Editing a nanobody against an arabinose repressor

The target was the arabinose metabolism transcriptional repressor from Bacillaceae: MHHHHHHLEVLFQGPLGSEFMLPKYAQVKEEISSWINQGKILPDQKIPTENELMQQFGVSRHTIRKAIGDLVSQGLLYSVQGGGTFVA

The starting binder was a 124-residue nanobody: QVQLVESGGGLVQAGGSLTLSCVASGRTGSIGQMGWFRQAPGKEREFVAAIRLSDGSTNYADSVKGRFTISRDDAKNTVYLQMNSLKPEETAVYYCAAADWAFDNFGEKVFDYWGQGTQVTVSS

Computed backbone of the complex, before any changes:
């Protein structure tokens, strides 16, 4: 059985079996990237709040911040102090 | 996996009122937003209303503001669309839709789950 804090239970996504065994922060990164690629969030639009991300993914705030930080450093997102995180 | 079932459609006179219901079943705990779309014959399916389940905030298409109200019951698995002052041009199939994530984008691609639709016909 998987522990929620150390190893995500990988949910089966049909033909997306290549997502097996990804660390939780990597799964969060992939999901956010997919929203951008699918046009669900457009440039300068806000992504879900950290609380919403924590709740839906079942992960710690640290994990969410690591995933967002990586995407910011890649230029896919940007953050505004006190204003949230947005698509670049 | 989420299933959505609409009900409450039917025939109503112009100026009349109708309430649509949508019951969600399955893995409903993952749903972050629910809403309604409609498709008139020969037209693209268009957004009508949505409710964000985290805080109950609502959004409406400009064409229905002030006349339509989206709401949910205490179970949070059912949403309603109260439609008042109905116009003949609002004749359409009305679809319930749900999304795992509540975005500030109300395009069809945001919504992950769809009902089969319920017909609303507004006669003059």
């Amino acid at each position: 059985m998987h522990h929620h804090h150390h190893h995500l239970e990988v949910l089966f996504q049909g033909p997306l079996g290549s997502e097996f065994m990804l660390p939780k922060y990597a799964q969060v990164k992939e999901e956010i990237s997919s929203w951008i690629n699918q046009g669900k969030i457009l440039p300068d639009q806000k992504i879900p709040t950290e609380n919403e991300l924590m709740q839906q993914f079942g992960v710690s705030r640290h994990t969410i911040r690591k995933a967002i930080g990586d995407l910011v450093s890649q230029g896919l997102l940007y953050s505004v102090q006190g204003g949230g995180t947005f698509v670049a | 996996q989420v299933q959505l079932v609409e009900s409450g459609g039917g025939l109503v006179q112009a100026g009349g009122s109708l309430t649509l219901s949508c019951v969600a079943s399955g893995r409903t705990g993952s749903i972050g937003q629910m809403g309604w779309f409609r498709q008139a014959p020969g037209k693209e399916r268009e957004f009508v209303a949505a409710i964000r389940l985290s805080d109950g905030s609502t959004n409406y298409a400009d064409s229905v503001k002030g006349r339509f109200t989206i709401s949910r019951d205490d179970a949070k698995n059912t949403v309603y669309l109260q439609m008042n002052s109905l116009k003949p041009e609002e004749t359409a199939v009305y679809y319930c839709a749900a999304a795992d994530w509540a975005f500030d984008n109300f395009g069809e691609k945001v919504f992950d789950y769809w009902g089969q639709g319920t017909q609303v016909t507004v006669s003059s």

The site combined the target's helical residues Glu31, Trp35, Glu52, Gln55, Gln56 and Phe57 with loop residues between Gly39 and Thr49. The binder's CDR3 loop laid Trp101 and Phe103 against target Trp35, while CDR1 and CDR2 made polar contacts. Numbering is sequential along each chain. All structures and outcomes here are predictions, untested by experiment.

The first design made the binder edits G29R and K109R. Gly29 had grazed target Gln56, and Lys109 target Gln38 and Lys40. Predicted binding held about steady against the start. Arg109 hydrogen-bonded to the backbone of target Gln38 without evident benefit, Arg29 remained marginal, and neither was kept.

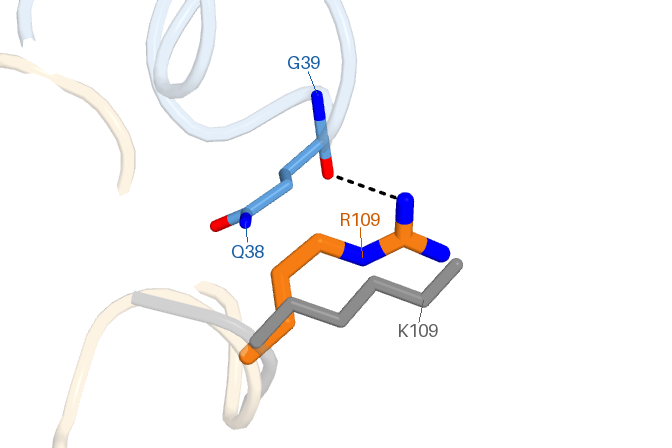
K109R beside target Gln38 and Gly39, with the old side chain gray, the new one orange and target residues blue. Throughout, dashed lines are the polar contacts of just the one model drawn; the text follows the consensus of the predictions, so the two can differ.

S30T, W101L and F103Q came next. Ser30 had made a backbone hydrogen bond to target Gln56, while the two rings covered target Trp35, Pro48 and their neighbors. The computed verdict was strongly destabilizing for binding. No reliable pose emerged; losing both aromatic surfaces was a plausible cause, though no edit was isolated.

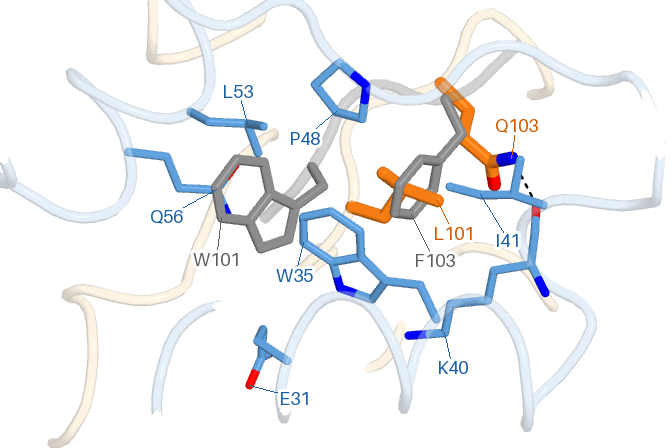
W101L and F103Q among target Trp35, Ile41, Pro48 and Gln56.

Another design combined G32L, S54G and D100S. Gly32 had brushed target Gln56, Asp100 had a backbone hydrogen bond to it, and Ser54 had bonded to target Glu52. Predicted binding was higher, making this the current lead. Leu32 packed against target Glu52 and Gln56, Ser100 kept the backbone bond, and binder Asp104 gained one to target Gln45. These gains perhaps outweighed the loss of Ser54's bond and of salt bridges from binder Arg52 and Asp112.

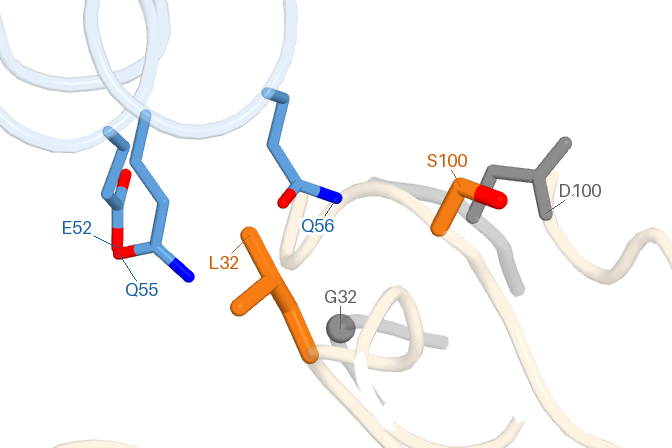
D100S and G32L near target Glu52, Gln55 and Gln56.

L32N, S100V and D104H then altered that leucine and the residues with backbone bonds to target Gln56 and Gln45. According to the model, they likely enhanced binding, and all were carried forward. In a shifted pose, His104 hydrogen-bonded to target Glu52, Asn32 lay against target Gln56, and Val100 only skimmed it. Binder Trp101 traded target Pro48 and Leu53 for packing and a hydrogen bond with target Glu31, while binder Ala102 took over backbone bonding to target Gln56. The gain may have reflected this whole rearrangement.

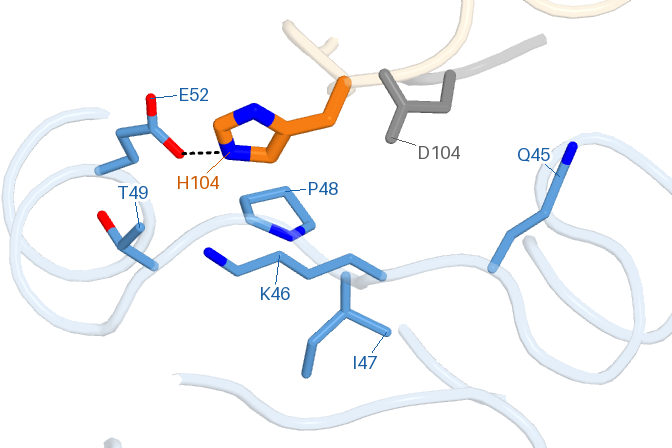
D104H beside target Gln45, Lys46 and Glu52.

N105Q and V110I followed. Asn105 had bonded to the backbone of target Lys40 and touched target Gln45; Val110 had scarcely reached that lysine. The modelled interaction was essentially unaffected, so the current lead stayed. Gln105 bonded to the backbone of target Lys46 instead, apparently an even exchange, and Ile110 added packing against target Lys40.

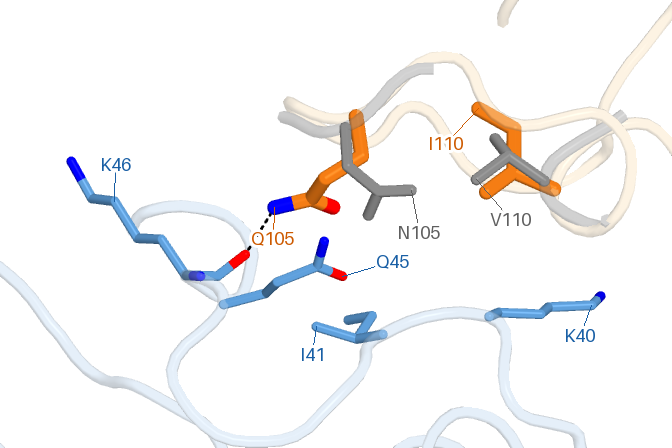
N105Q and V110I near target Lys40, Gln45 and Lys46.

R52N and G54L replaced an arginine that had regained its salt bridge to target Glu52 and a glycine that grazed target Gln55. Predicted binding improved, and this design became the current lead. The pose moved, Asn52 made no lasting contact, and Leu54 packed against target Gln55 and Gln56. Binder His104 also settled against target Glu52. Added packing probably compensated for the lost bridge and for binder Asp55 approaching that like-charged glutamate.

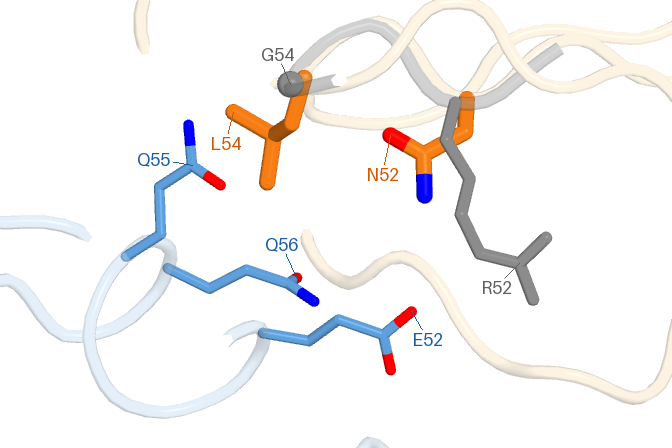
G54L and R52N beside target Glu52, Gln55 and Gln56.

The next design carried D55N, W101Y and D112G. Asp55 had sat near target Glu52, Trp101 against target Glu31, Trp35 and Phe57, and Asp112 again in a salt bridge with target Lys40. The edits were computed to be severely destabilizing for binding. Tyr101 kept most ring contacts and Asn55 removed the like charge, but Gly112 lost the bridge. That loss or the smaller ring may have been responsible.

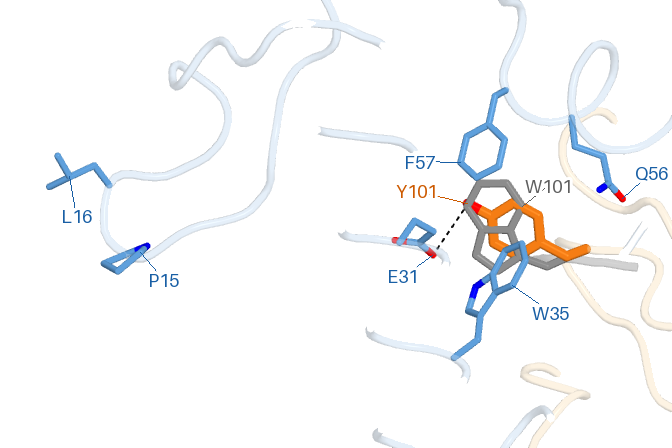
W101Y among target Pro15, Glu31, Trp35 and Phe57.

N32G, L54S and A102G shortened residues that all met target Gln56, through a hydrogen bond, packing and a backbone bond respectively. Expected binding was far lower. Those contacts vanished, the binder shifted, and its Trp101 left target Glu31. Together, the old residues had probably held the loops against the helix.

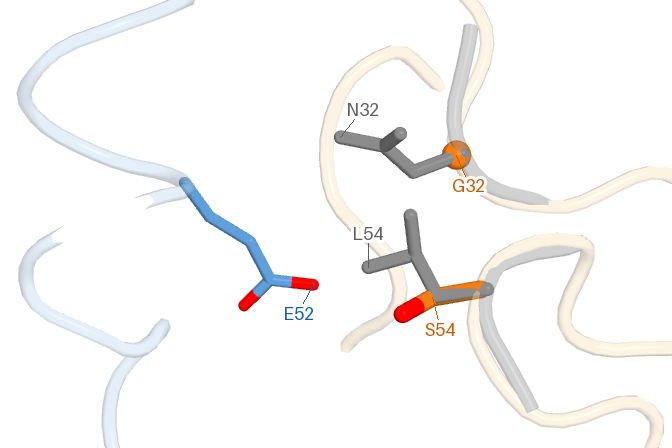
L54S and N32G near target Glu52, with the old binder laid onto the new pose.

A102I and N105D changed the alanine bonded to target Gln56 and the asparagine bonded to the backbone of target Lys40. The model indicated greatly diminished binding. Ile102 kept its backbone bond and added packing, whereas Asp105 lost its bond. Aspartate cannot donate a hydrogen bond as asparagine does, a possible explanation, although isoleucine's bulk may also have mattered.

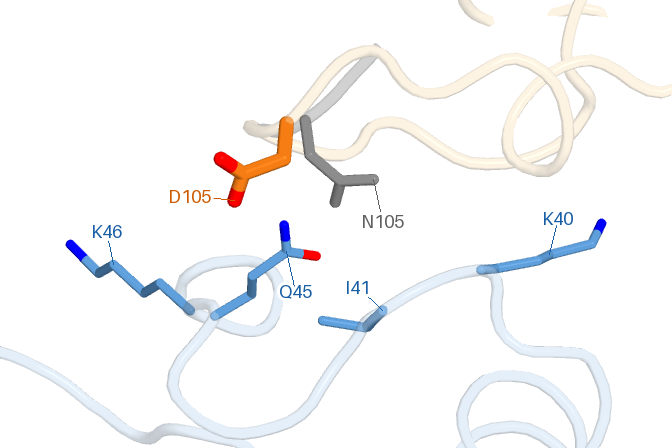
N105D beside target Lys40, Ile41 and Gln45.

L54I, N105L and K109Y altered contacts with target Gln55 and Gln56, Lys40 and Gln45, and Gly39, respectively. The predicted interaction suffered badly. The binder could not be placed with confidence, leaving no contacts to explain the decline.

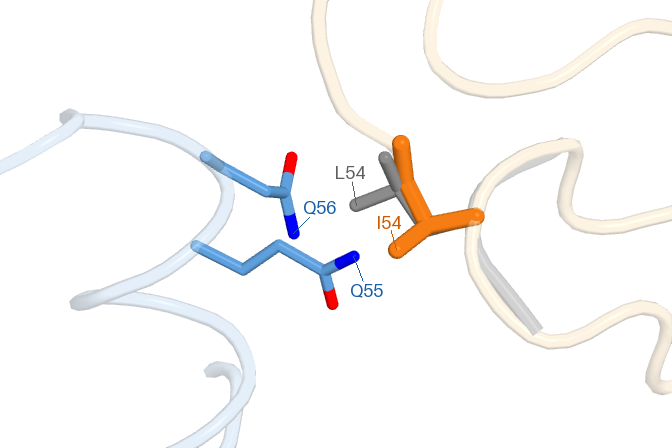
L54I near target Gln55 and Gln56, with the variant laid onto the earlier pose.

N32G and W101F replaced side chains that hydrogen-bonded to target Gln56 and Glu31. Computed binding stayed roughly level, and the current lead was retained. Phe101 still packed against target Glu31, Trp35, Gln56 and Phe57, while binder Asn52 and Val100 gained bonds to target Glu52 and Gln56. The original hydrogen bonds thus seemed replaceable.

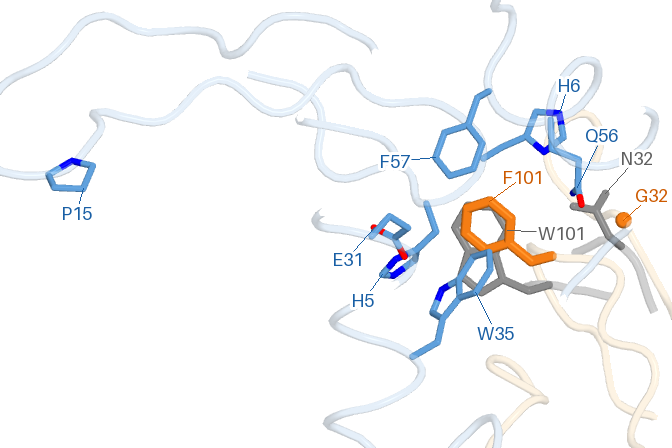
W101F and N32G among target Glu31, Trp35, Gln56 and Phe57.

D55E and V110Q edited the aspartate near target Glu52 and the valine skimming target Lys40. The prediction was a large destabilization of binding. The pose shifted and Glu55 pressed against target Glu52. Charge repulsion may have outweighed the new hydrogen bonds, including one from Gln110 to the backbone of target Lys40.

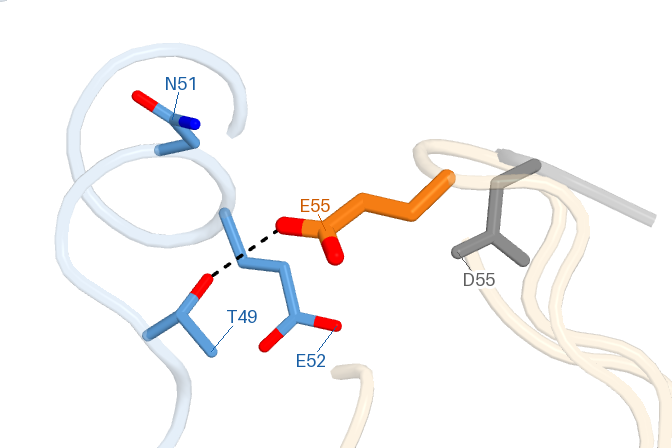
D55E beside target Thr49, Asn51 and Glu52.

N32H, F103L and N105Y came together. The asparagines had bonded to target Gln56 and Lys40, and Phe103 had rested on target Trp35, Lys40, Ile41 and Pro48. Modelled binding was about the same, leaving the current lead in place. Despite a shift, Leu103 kept the same partners, suggesting that an aliphatic group could serve there. His32 touched target Gln56, and Tyr105 bonded to the backbone of target Lys46.

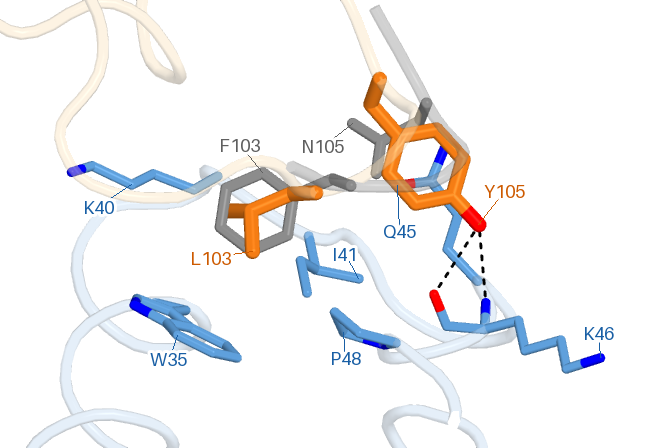
F103L and N105Y among target Trp35, Ile41, Lys46 and Pro48.

F103K and D112S replaced that same phenylalanine and the aspartate paired with target Lys40. By the model's account, binding likely fell sharply. No dependable pose was found, plausibly because a charge entered a hydrophobic patch as the salt bridge was removed.

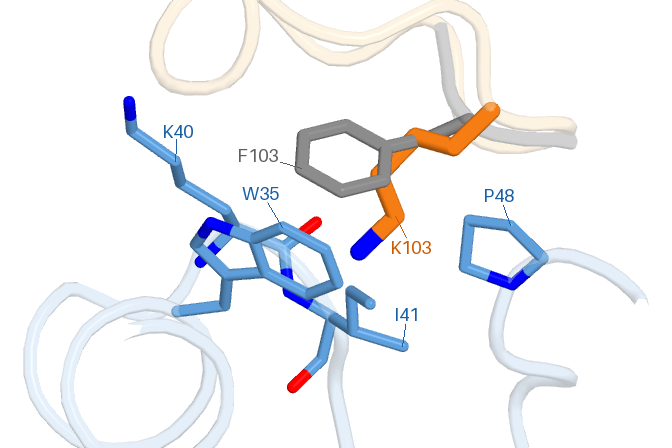
F103K near target Trp35, Lys40, Ile41 and Pro48, with the variant laid onto the earlier pose.

N32S, L54A and V110D changed the asparagine and leucine contacting target Gln56 and the valine near target Lys40. The computed interaction suffered heavily, and the pose was uncertain. Trimming Leu54 may have cost useful packing, though its effect was not separated.

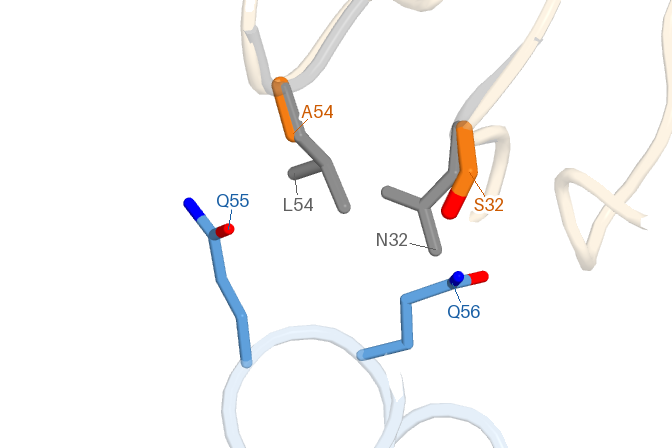
L54A and N32S near target Gln55 and Gln56, with the variant laid onto the earlier pose.

V100I, W101F and N105R followed. Val100 had brushed target Pro15 and Gln56, while Trp101 and Asn105 had bonded to target Glu31 and Lys40. Predicted binding deteriorated greatly. Ile100 and Phe101 reached target Leu8, in an apparent purification tag, Arg105 bonded to target Gln45, and binder His104 lost its packing. Since Phe101 had been tolerated earlier, suspicion fell more on the other edits.

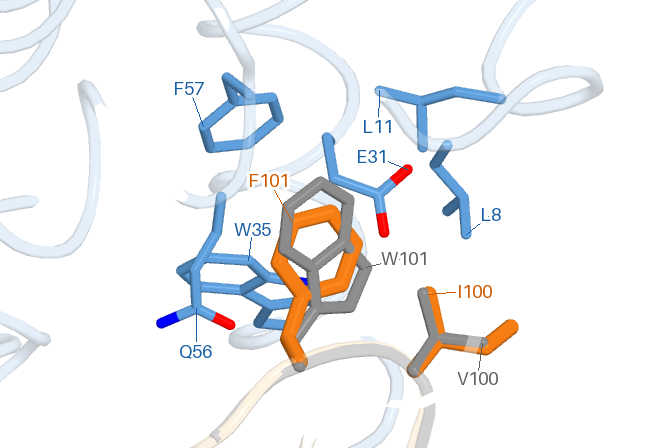
W101F and V100I near target Leu8, Glu31 and Trp35, with the old binder laid onto the new pose.

L54H, D55G and D112E altered the leucine against target Gln55 and Gln56 and the aspartates by target Glu52 and Lys40. The modelled effect on binding was strongly destabilizing. In a shifted pose, His54 bonded to target Gln55 but left target Gln56, Gly55 made no stable contact, and Glu112 kept the bridge. Lost leucine packing or a looser CDR2 might have contributed, but the contacts did not settle it.

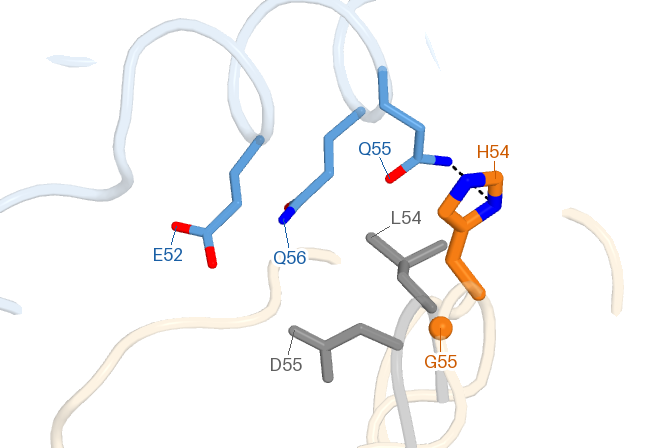
L54H and D55G beside target Glu52, Gln55 and Gln56.

The best design overall, predicted to bind far better than the start and with a confidently modelled interface, carried G32N, R52N, S54L, D100V and D104H: QVQLVESGGGLVQAGGSLTLSCVASGRTGSINQMGWFRQAPGKEREFVAAINLLDGSTNYADSVKGRFTISRDDAKNTVYLQMNSLKPEETAVYYCAAAVWAFHNFGEKVFDYWGQGTQVTVSS

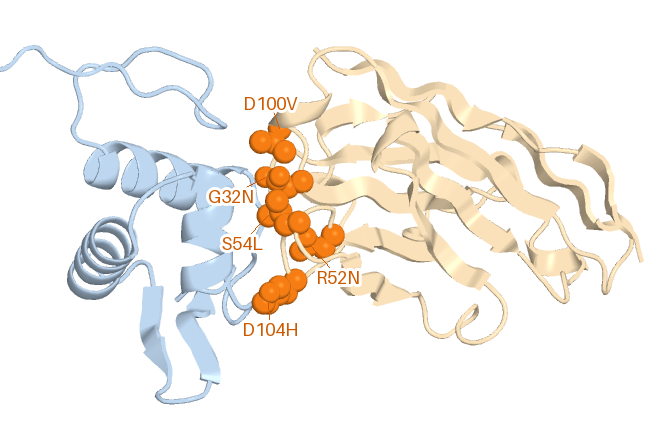
The final complex, with the target pale blue, the binder pale orange and side chains differing from the start as orange spheres.

The predictions favored a hydrophobic core around target Trp35, with an aromatic residue at binder position 101 and a nonpolar one at 103. Tryptophan and phenylalanine filled these places, with phenylalanine and leucine, respectively, tolerated in some combinations. Around that core they favored binder Leu54 against target Gln55 and Gln56, a backbone bond from binder Ala102 to target Gln56, binder His104 at target Glu52, a side chain at binder position 105 able to donate a hydrogen bond to the target loop's backbone, and binder Asp112 opposite target Lys40.

They disfavored combinations that made binder position 103 polar, shrank Leu54, removed the charge at 112 or pushed an acid against target Glu52. Because edits always came in groups, these preferences remained inferences, and extra hydrogen bonds were no guarantee of better predicted binding.